# Mutating a minibinder against a Bacteroides DUF551 protein

The binder covered two adjoining surfaces of its target, a DUF551 domain-containing protein from Bacteroides: a sheet edge rich in aromatic residues, and a helical stretch whose hydrophobic face was bordered by charges.

Target sequence: MKQQTLEEAAKEFARSVINSFRNSGVPSSISDIKEMISLGFKNGAEWQANQSPWISVEQAFPPLGVNVIHTNINTGYFYCGQVNNVSTVALGWTPLGEVIVTHYMMIPPLTFDEILEANKDVLERIKEKEVRHG

Starting binder, 93 residues: SSAIVRERRRLYRALARSRSAAERERIQREAERGLARLGFDIRLTWPDDLPDPSFVVRPAPGAGGADSEDARELAVILLRVMKAADRERRRRQ

Predicted complex (target, then binder):
């Protein structure tokens, strides 16, 4: 699965903002410029939050002592457990022993309803398939 | 409401109220059957009597093809739900 880079996303956002100038005009007041800068910051934060929920251990190592969802993309198994940093190797705890981890995902202390909301796009996509195949 | 959402809620409540590893095993097997009826071949394991338990959610052997991404994403949601249920169960007990 190929993912858009931050730079590509930033360029796409900038293009969309520039295209909006054709309809709304170029911002000229300090207030308008401030709002545009704020919008760019929020768009960047939202873009990052909407990327693949998996975090590569090469990009960021998981917090020590925290249970996370970890996986090795080559096996397709998912586990809930801690990930240890042994030199440059990420080893994830499982009931059957340690495994090599390539990616992980945080498990925020969400309620059941919050989990549904955080995953609403996935659940809606699956619901559409449920109706089509039911 | 969605059959998947209803099944998730039932799974959450049953696990949060469970009293034994045997009961959790039974719940997991029932959930696997429900997922299979919805077209998802996912295996659930709750190997747990530890103070800080881990759960295993795996695609079944041979799970592939057009819906493999959906099965993966659903498995992640299930793992989050199971962890939330475990947190609630420990709070009650």
């Amino acid at each position: 699965m190929k993912q858009q880079t931050l730079e590509e996303a930033a360029k796409e956002f900038a293009r969309s903002v520039i295209n909006s100038f054709r309809n709304s005009g170029v911002p000229s007041s300090i207030s308008d410029i401030k709002e545009m800068i704020s919008l760019g910051f929020k768009n960047g934060a939202e873009w990052q939050a909407n990327q693949s929920p998996w975090i590569s251990v090469e990009q960021a190592f998981p917090p020590l002592g925290v249970n996370v969802i970890h996986t090795n993309i080559n096996t397709g198994y998912f586990y809930c457990g801690q990930v240890n940093n042994v030199s440059t190797v990420a080893l994830g705890w499982t009931p059957l022993g340690e495994v090599i981890v390539t990616h992980y995902m945080m498990i925020p202390p969400l309620t059941f309803d919050e989990i549904l909301e955080a995953n609403k796009d996935v659940l809606e996509r699956i619901k559409e398939k449920e109706v089509r195949h039911g | 409401s969605s059959a998947i959402v209803r099944e998730r809620r039932r799974l959450y409540r049953a696990l949060a109220r469970s009293r034994s590893a045997a009961e959790r095993e039974r719940i997991q097997r029932e959930a696997e059957r429900g997922l299979a009826r919805l077209g998802f071949d996912i295996r659930l394991t709750w190997p747990d009597d530890l103070p800080d338990p881990s759960f295993v959610v795996r695609p079944a052997p041979g799970a592939g093809g057009a819906d493999s991404e959906d099965a993966r994403e659903l498995a992640v949601i299930l793992l989050r739900v199971m962890k939330a249920a475990d947190r609630e169960r420990r709070r009650r007990q």

The binder's second strand paired with the target backbone at F78. Its first and third helices met the target's helical stretch from F112 to E130, and the third also crossed the sheet. All structures and binding effects here were predicted, and none was measured. Each round mutated the parent, meaning the best design up to that point.

## Round 1: Y12H/R58K

Y12, in the binder's first helix, lay against target F112, and R58, in its pairing strand, against target Y77. Modelled in complex, the variant appeared a far weaker binder and could not be placed reliably. Both mutations may have reduced contact with aromatic rings, but their effects were not separated.

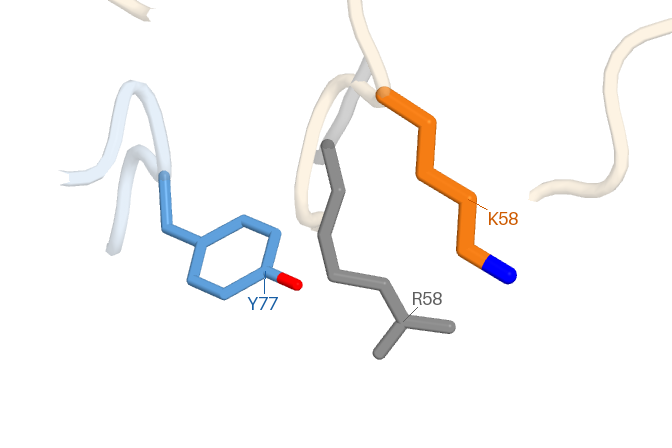
R58K near target Y77, with the variant laid onto the parent's pose; in close-ups the old side chain is gray, the new one orange and target residues blue. Only one of the repeated predictions is pictured each time, with dashes for its possible hydrogen bonds; the discussion ignores those that don't recur across predictions.

## Round 2: L38K

L38, in the binder's second helix, touched target E130. With lysine there, predicted affinity probably fell. K38 kept the contact and added a salt bridge to E130, while binder A75 lost target F78. An exposed ion pair may have repaid too little of the cost of removing a leucine.

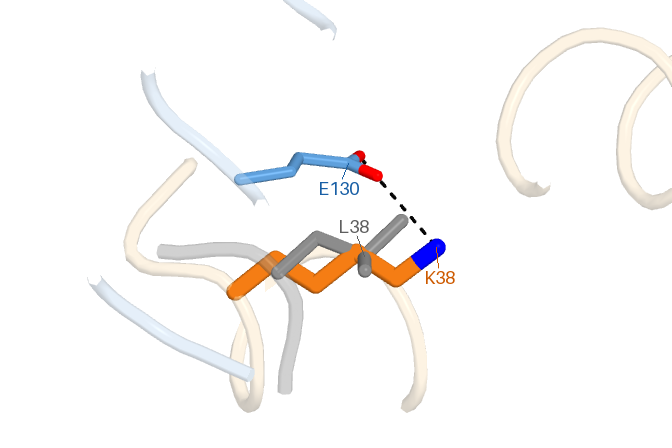
L38K beside target E130.

## Round 3: D70E/K83W

In the binder's third helix, D70 formed salt bridges with target R125 and K129 and touched I126, while K83 met target I107. The pair produced essentially unaltered binding in the model. E70 kept only K129, and binder D67 lost its bridge to that lysine. W83 added target C80 and binder V5 reached target L123, so gains and losses may have cancelled. The parent was retained.

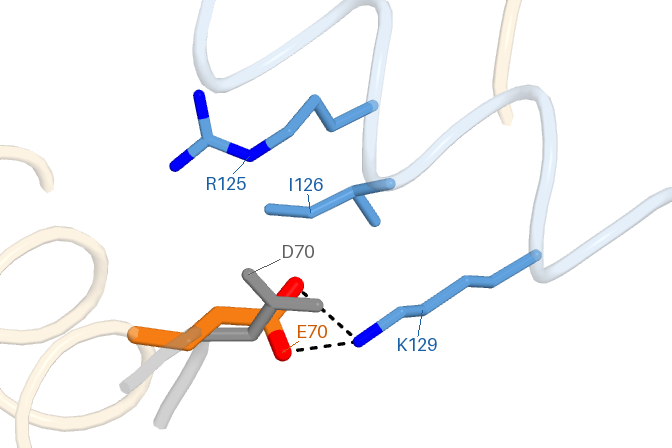
D70E with target R125, I126 and K129.

## Round 4: L50E/K83R

Binder loop residue L50 rested on target W93, and K83 on target I107. The direction of predicted binding was steeply downward, and no dependable complex emerged. A carboxylate would be a poor substitute for leucine against tryptophan, although this round alone could not assign the loss.

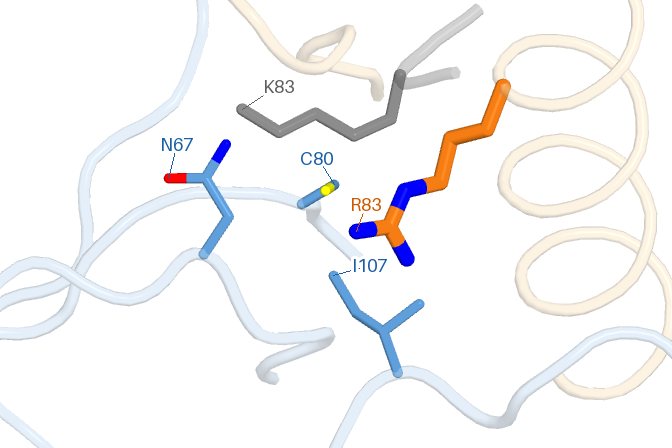
K83R with target N67, C80 and I107.

## Round 5: D67T/V81P

D67, in a binder loop, paired with the charge of target K129, while V81, in the third helix, sat against target F112 and I115. The modelled variant looked much weaker, and its position was uncertain. Proline lacks the amide hydrogen that a helix needs, making it the likelier cause, especially as the D67 bridge had vanished in round 3 without net harm.

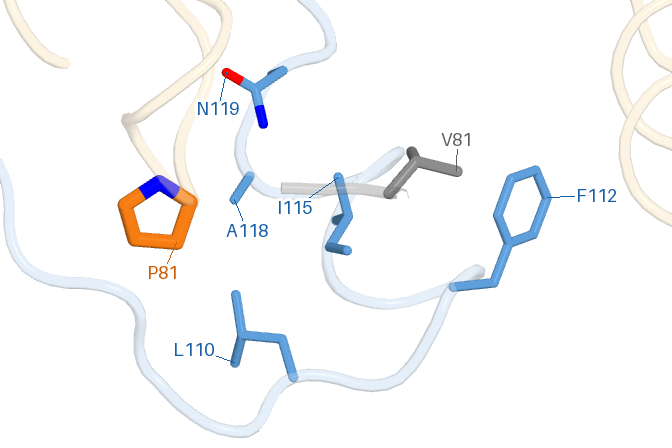
V81P laid onto the parent's pose, near target F112, I115 and N119.

## Round 6: F55H

F55, in the binder's pairing strand, only grazed target F78, Y79 and C80. With this single mutation, predicted affinity fell sharply, leaving no trustworthy arrangement of the chains. Such light contacts did not explain the loss. The phenyl ring may have supported the binder's own core in a way that the more polar histidine could not.

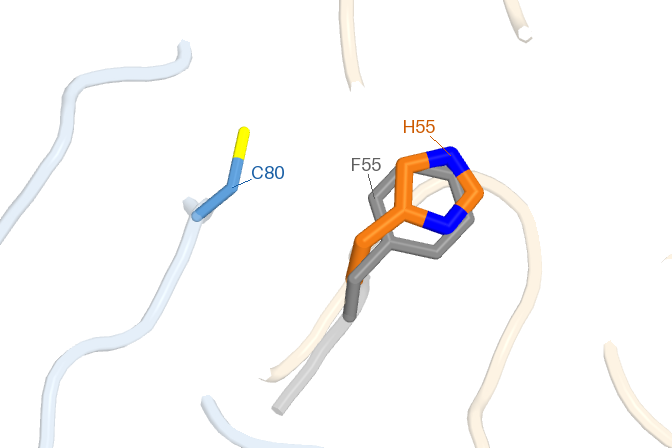
F55H beside target C80.

## Round 7: P53G/R87E

P53, in the loop before the binder's pairing strand, brushed target C80. R87, in the third helix, touched target P109 and hydrogen-bonded to the L110 backbone. What the pair produced was far weaker predicted binding, without a settled pose. Glycine could have loosened the loop, and glutamate could not donate arginine's hydrogen bond.

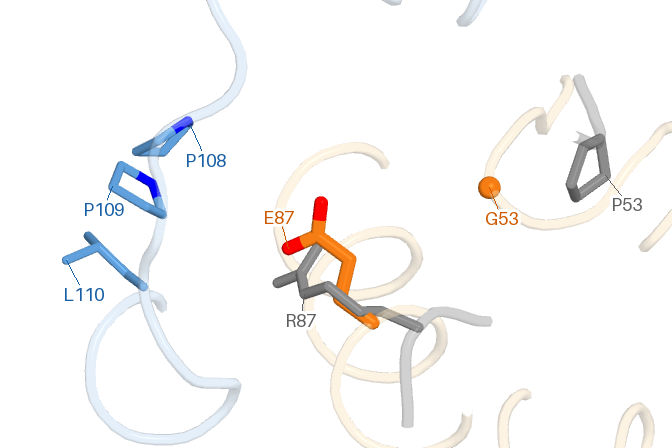
R87E and P53G, with target P108, P109 and L110.

## Round 8: V56A/I77T

Binder strand residue V56 contacted target Y79, and I77, in the third helix, nestled among target N119, V122 and L123. Computed binding moved strongly downward. No reliable complex was available to inspect, but both mutations removed nonpolar bulk, plausibly leaving both surfaces underfilled.

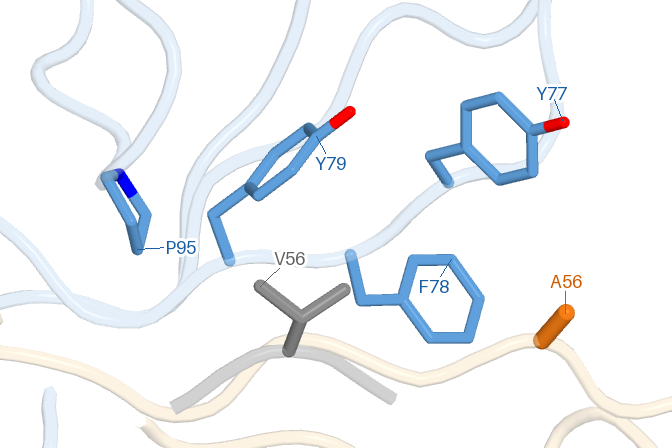
V56A laid onto the parent's pose, with target Y77, F78, Y79 and P95.

## Round 9: Y12I/A84Y

Binder Y12 leaned on target F112, while A84, in the third helix, lay just within reach of target L110 and I115. In the model, the variant seemed a far weaker binder, with no well-defined placement. Tyrosine may have been too large for position 84, or the lost ring at position 12 may have mattered.

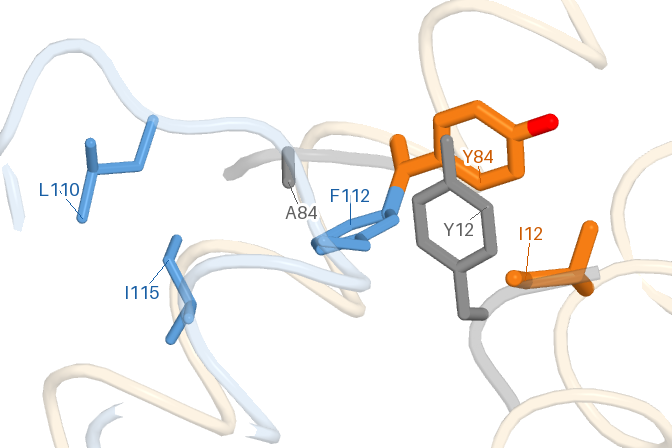
A84Y and Y12I with target L110, F112 and I115.

## Round 10: R58A/P59A

At the end of the binder's pairing strand, R58 lay along target Y77 and P59 skimmed target G76. With two alanines, predicted affinity fell and the docking became uncertain. Losing arginine's broad contact with the tyrosine was one possible reason, though neither mutation was tested alone.

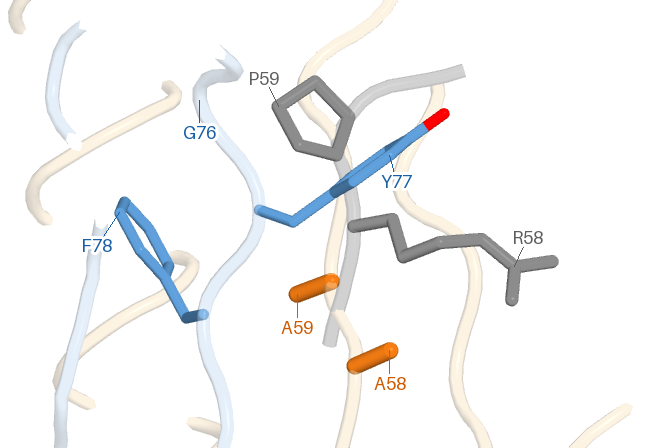
R58A/P59A laid onto the parent's pose, beside target G76, Y77 and F78.

## Round 11: S54Q/I77E

Binder loop residue S54 hydrogen-bonded to the target C80 backbone and touched W93 and P95. Binder I77 met target N119, V122 and L123. The mutations produced much weaker modelled binding and no credible pose. Burying glutamate against valine and leucine seemed the more costly change.

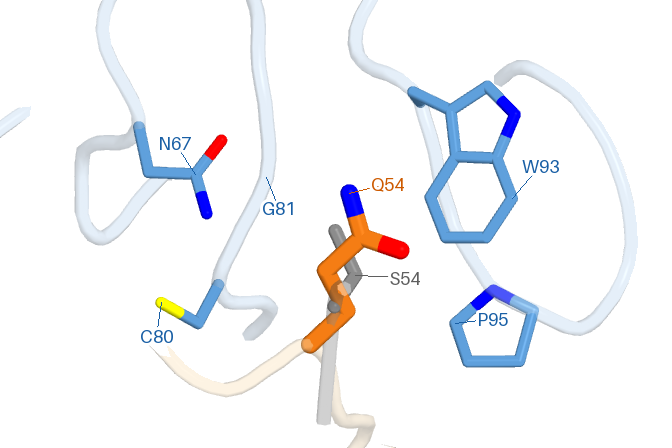
S54Q among target N67, C80, W93 and P95.

## Round 12: R80Q/K83R

In the binder's third helix, R80 contacted target I115 and K83 contacted target I107. The predicted direction for binding was upward, and the variant became the parent.

Both new side chains kept those partners, while binder V56 and A75 lost target Y79 and F78, respectively, so the contacts did not explain the gain. Neutral glutamine may have suited the hydrophobic surroundings better. The presence of K83R here also shifted suspicion for round 4 toward L50E.

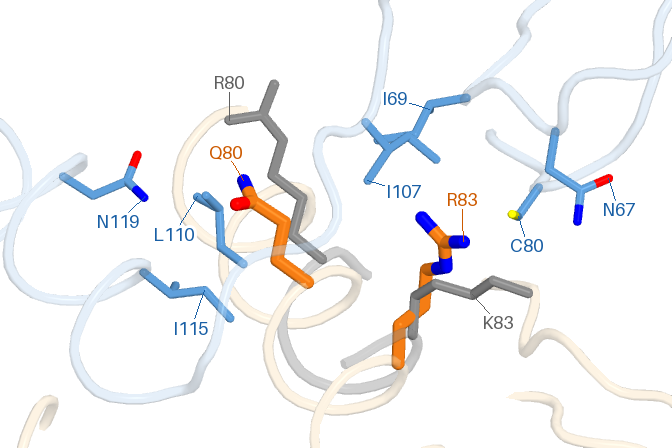
R80Q/K83R with nearby target residues, including C80, I107 and I115.

## Round 13: R8Q/P59L

R8, in the binder's first helix, touched target F112, whereas P59 had no consistent partner in this parent. Modelled with the target, the variant appeared a stronger binder, and both mutations were carried forward.

Q8 still touched F112. L59 lay against target G76 and F78 and made a backbone hydrogen bond to G76. Binder S54 and F55 gained hydrogen bonds to the target C80 backbone, and V56 regained target Y79, although D52 lost target N67 and C80, and F55 lost target F78. Replacing proline supplied an amide hydrogen and plausibly extended the strand pairing, but R8Q may also have contributed.

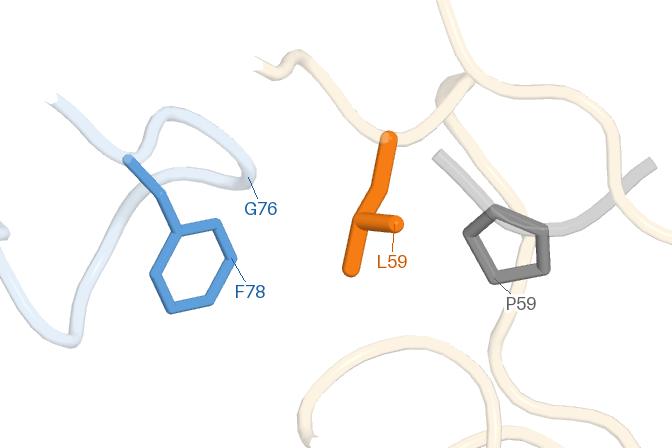
P59L with target G76 and F78, the old binder laid onto the new pose.

## Round 14: Y12M/L79F

Binder Y12 met target F112, and L79, in the third helix, sat on target I69, F78 and Y79. With these mutations, computed affinity dropped steeply. M12 kept F112, while F79 kept I69 but traded the two aromatics for target C80 and I107. Contacts also shifted at the binder's N-terminus. The larger ring may have fitted poorly, though every variant lacking Y12 had also fared badly.

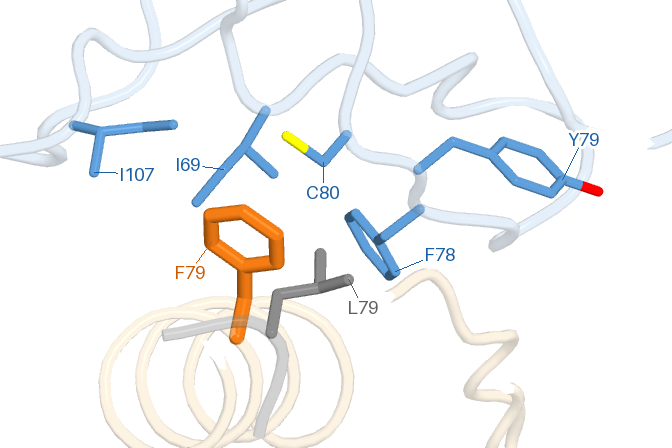
L79F among target I69, F78, Y79, C80 and I107.

## Round 15: D52E/S54Q

In the binder loop, D52 lightly touched target N67 and Q82, while S54 bonded to the target C80 backbone and contacted P95. The result was about the same predicted binding, and the parent stayed. The longer E52 hydrogen-bonded to both N67 and Q82, and Q54 kept P95 but lost the backbone bond, perhaps an even trade. Tolerance of S54Q here pointed toward I77E as the problem in round 11.

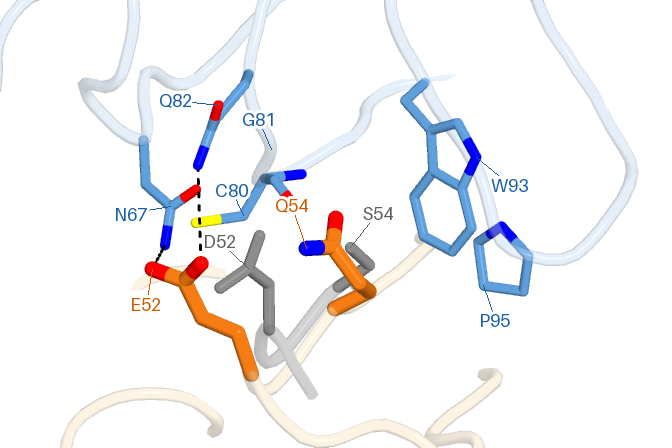
S54Q and D52E with target N67, C80, Q82 and P95.

## Round 16: R13E

R13, in the binder's first helix, had no lasting contact with the target. Predicted binding moved upward, and R13E joined the parent. E13 had no steady partner either, although the backbone of binder P53 gained a hydrogen bond to target N67. No direct contact explained the gain. Glutamate may have eased charge repulsion within this arginine-rich helix.

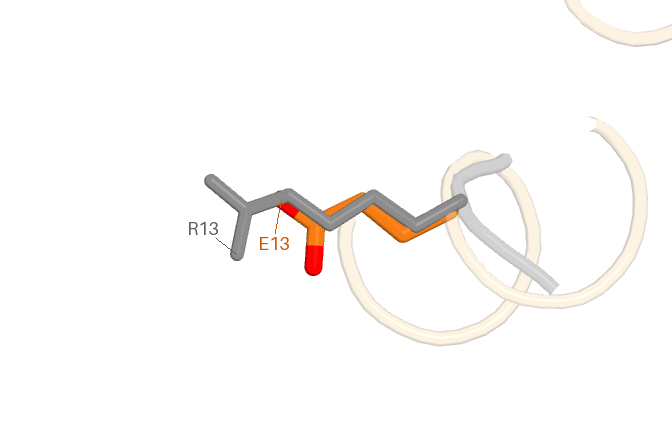
R13E, with no target residue close enough to be drawn.

## Round 17: V57F/V76F

Binder V57 paired through its backbone with target F78, and V76, in the third helix, fitted against target W54, I69 and M105. The modelled variant seemed a much weaker binder. F57 touched F78 without the backbone bond, F76 lost W54, and binder L59 lost its bond to target G76. The added bulk probably pried the strands apart, which new loop contacts did not offset.

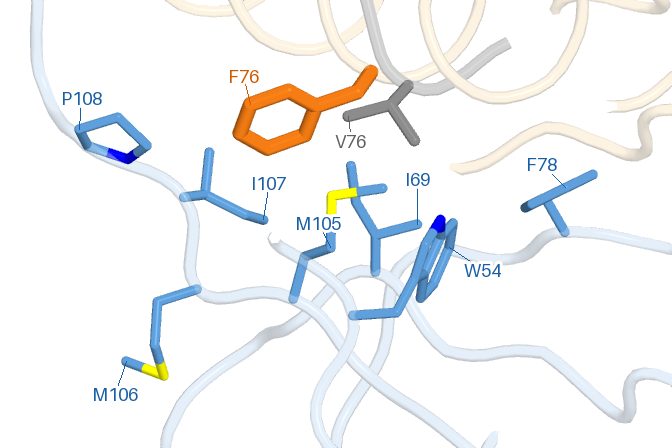
V76F amid target W54, I69, F78 and M105.

## Round 18: V57F/A84V

Binder V57 held its backbone bond to target F78, while A84 made only glancing contact with target L110, F112 and I115. Through this pair of mutations, predicted affinity fell a long way. V84 engaged target T111 and I115, but F57 lost the bond and scarcely reached F78. Two similar losses made V57F the common suspect, although it was never isolated.

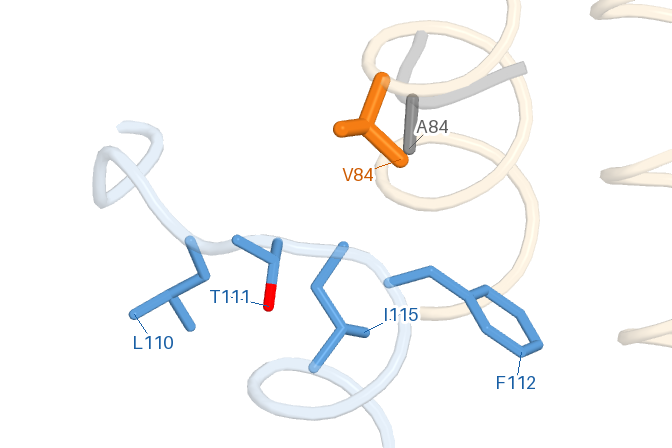
A84V with target L110, T111, F112 and I115.

## Round 19: P53G

The backbone of binder P53 now hydrogen-bonded to target N67. What glycine produced was weaker predicted binding. G53 lost the bond and only brushed target N67, C80 and G81, and binder I4 lost target L123, though the third helix gained some contact. Proline's rigidity had probably held the loop in a useful shape, consistent with round 7.

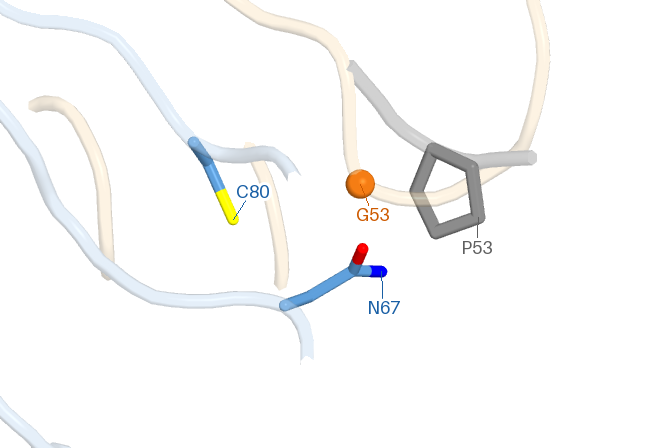
P53G beside target N67 and C80.

## What the predictions favored

The best design was the parent from round 16, carrying R8Q/R13E/P59L/R80Q/K83R. It was predicted to bind far better than the start, with a confidently modelled interface.

Final binder: SSAIVREQRRLYEALARSRSAAERERIQREAERGLARLGFDIRLTWPDDLPDPSFVVRLAPGAGGADSEDARELAVILLQVMRAADRERRRRQ

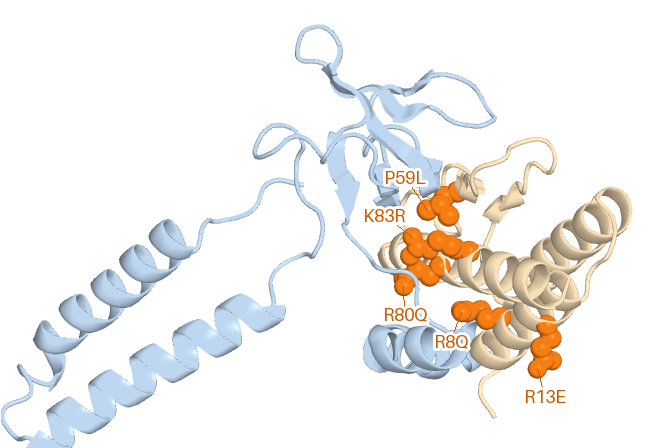
The final complex, with the target pale blue, the binder pale orange and side chains that differ from the start as orange spheres.

At the sheet edge, the predictions favored extended backbone pairing, with binder F55, V57 and L59 bonded to target C80, F78 and G76. The preferred strand had phenylalanine at 55, a compact valine at 57 and leucine in place of proline at 59, while proline was useful in the preceding loop at 53. Binder V56 and R58 covered target Y79 and Y77.

On the helices, they favored moderately sized hydrophobic side chains: binder V76 and L79 over target I69, I77 against target V122 and L123, and V81 with the aromatic Y12 around target F112. At the rim, acidic binder D70 and E73 matched target R125 and K129, and binder R9 matched target D113. Each improvement also removed an arginine, at binder position 80, 8 or 13, though only R13E was tested alone.

The predictions argued directly against histidine at binder position 55 and glycine at 53. Less certainly, because the mutations came in pairs, they argued against polar or charged replacements for binder L50 and I77, loss of Y12, proline in the third helix, and large rings at 57, 76, 79 or 84.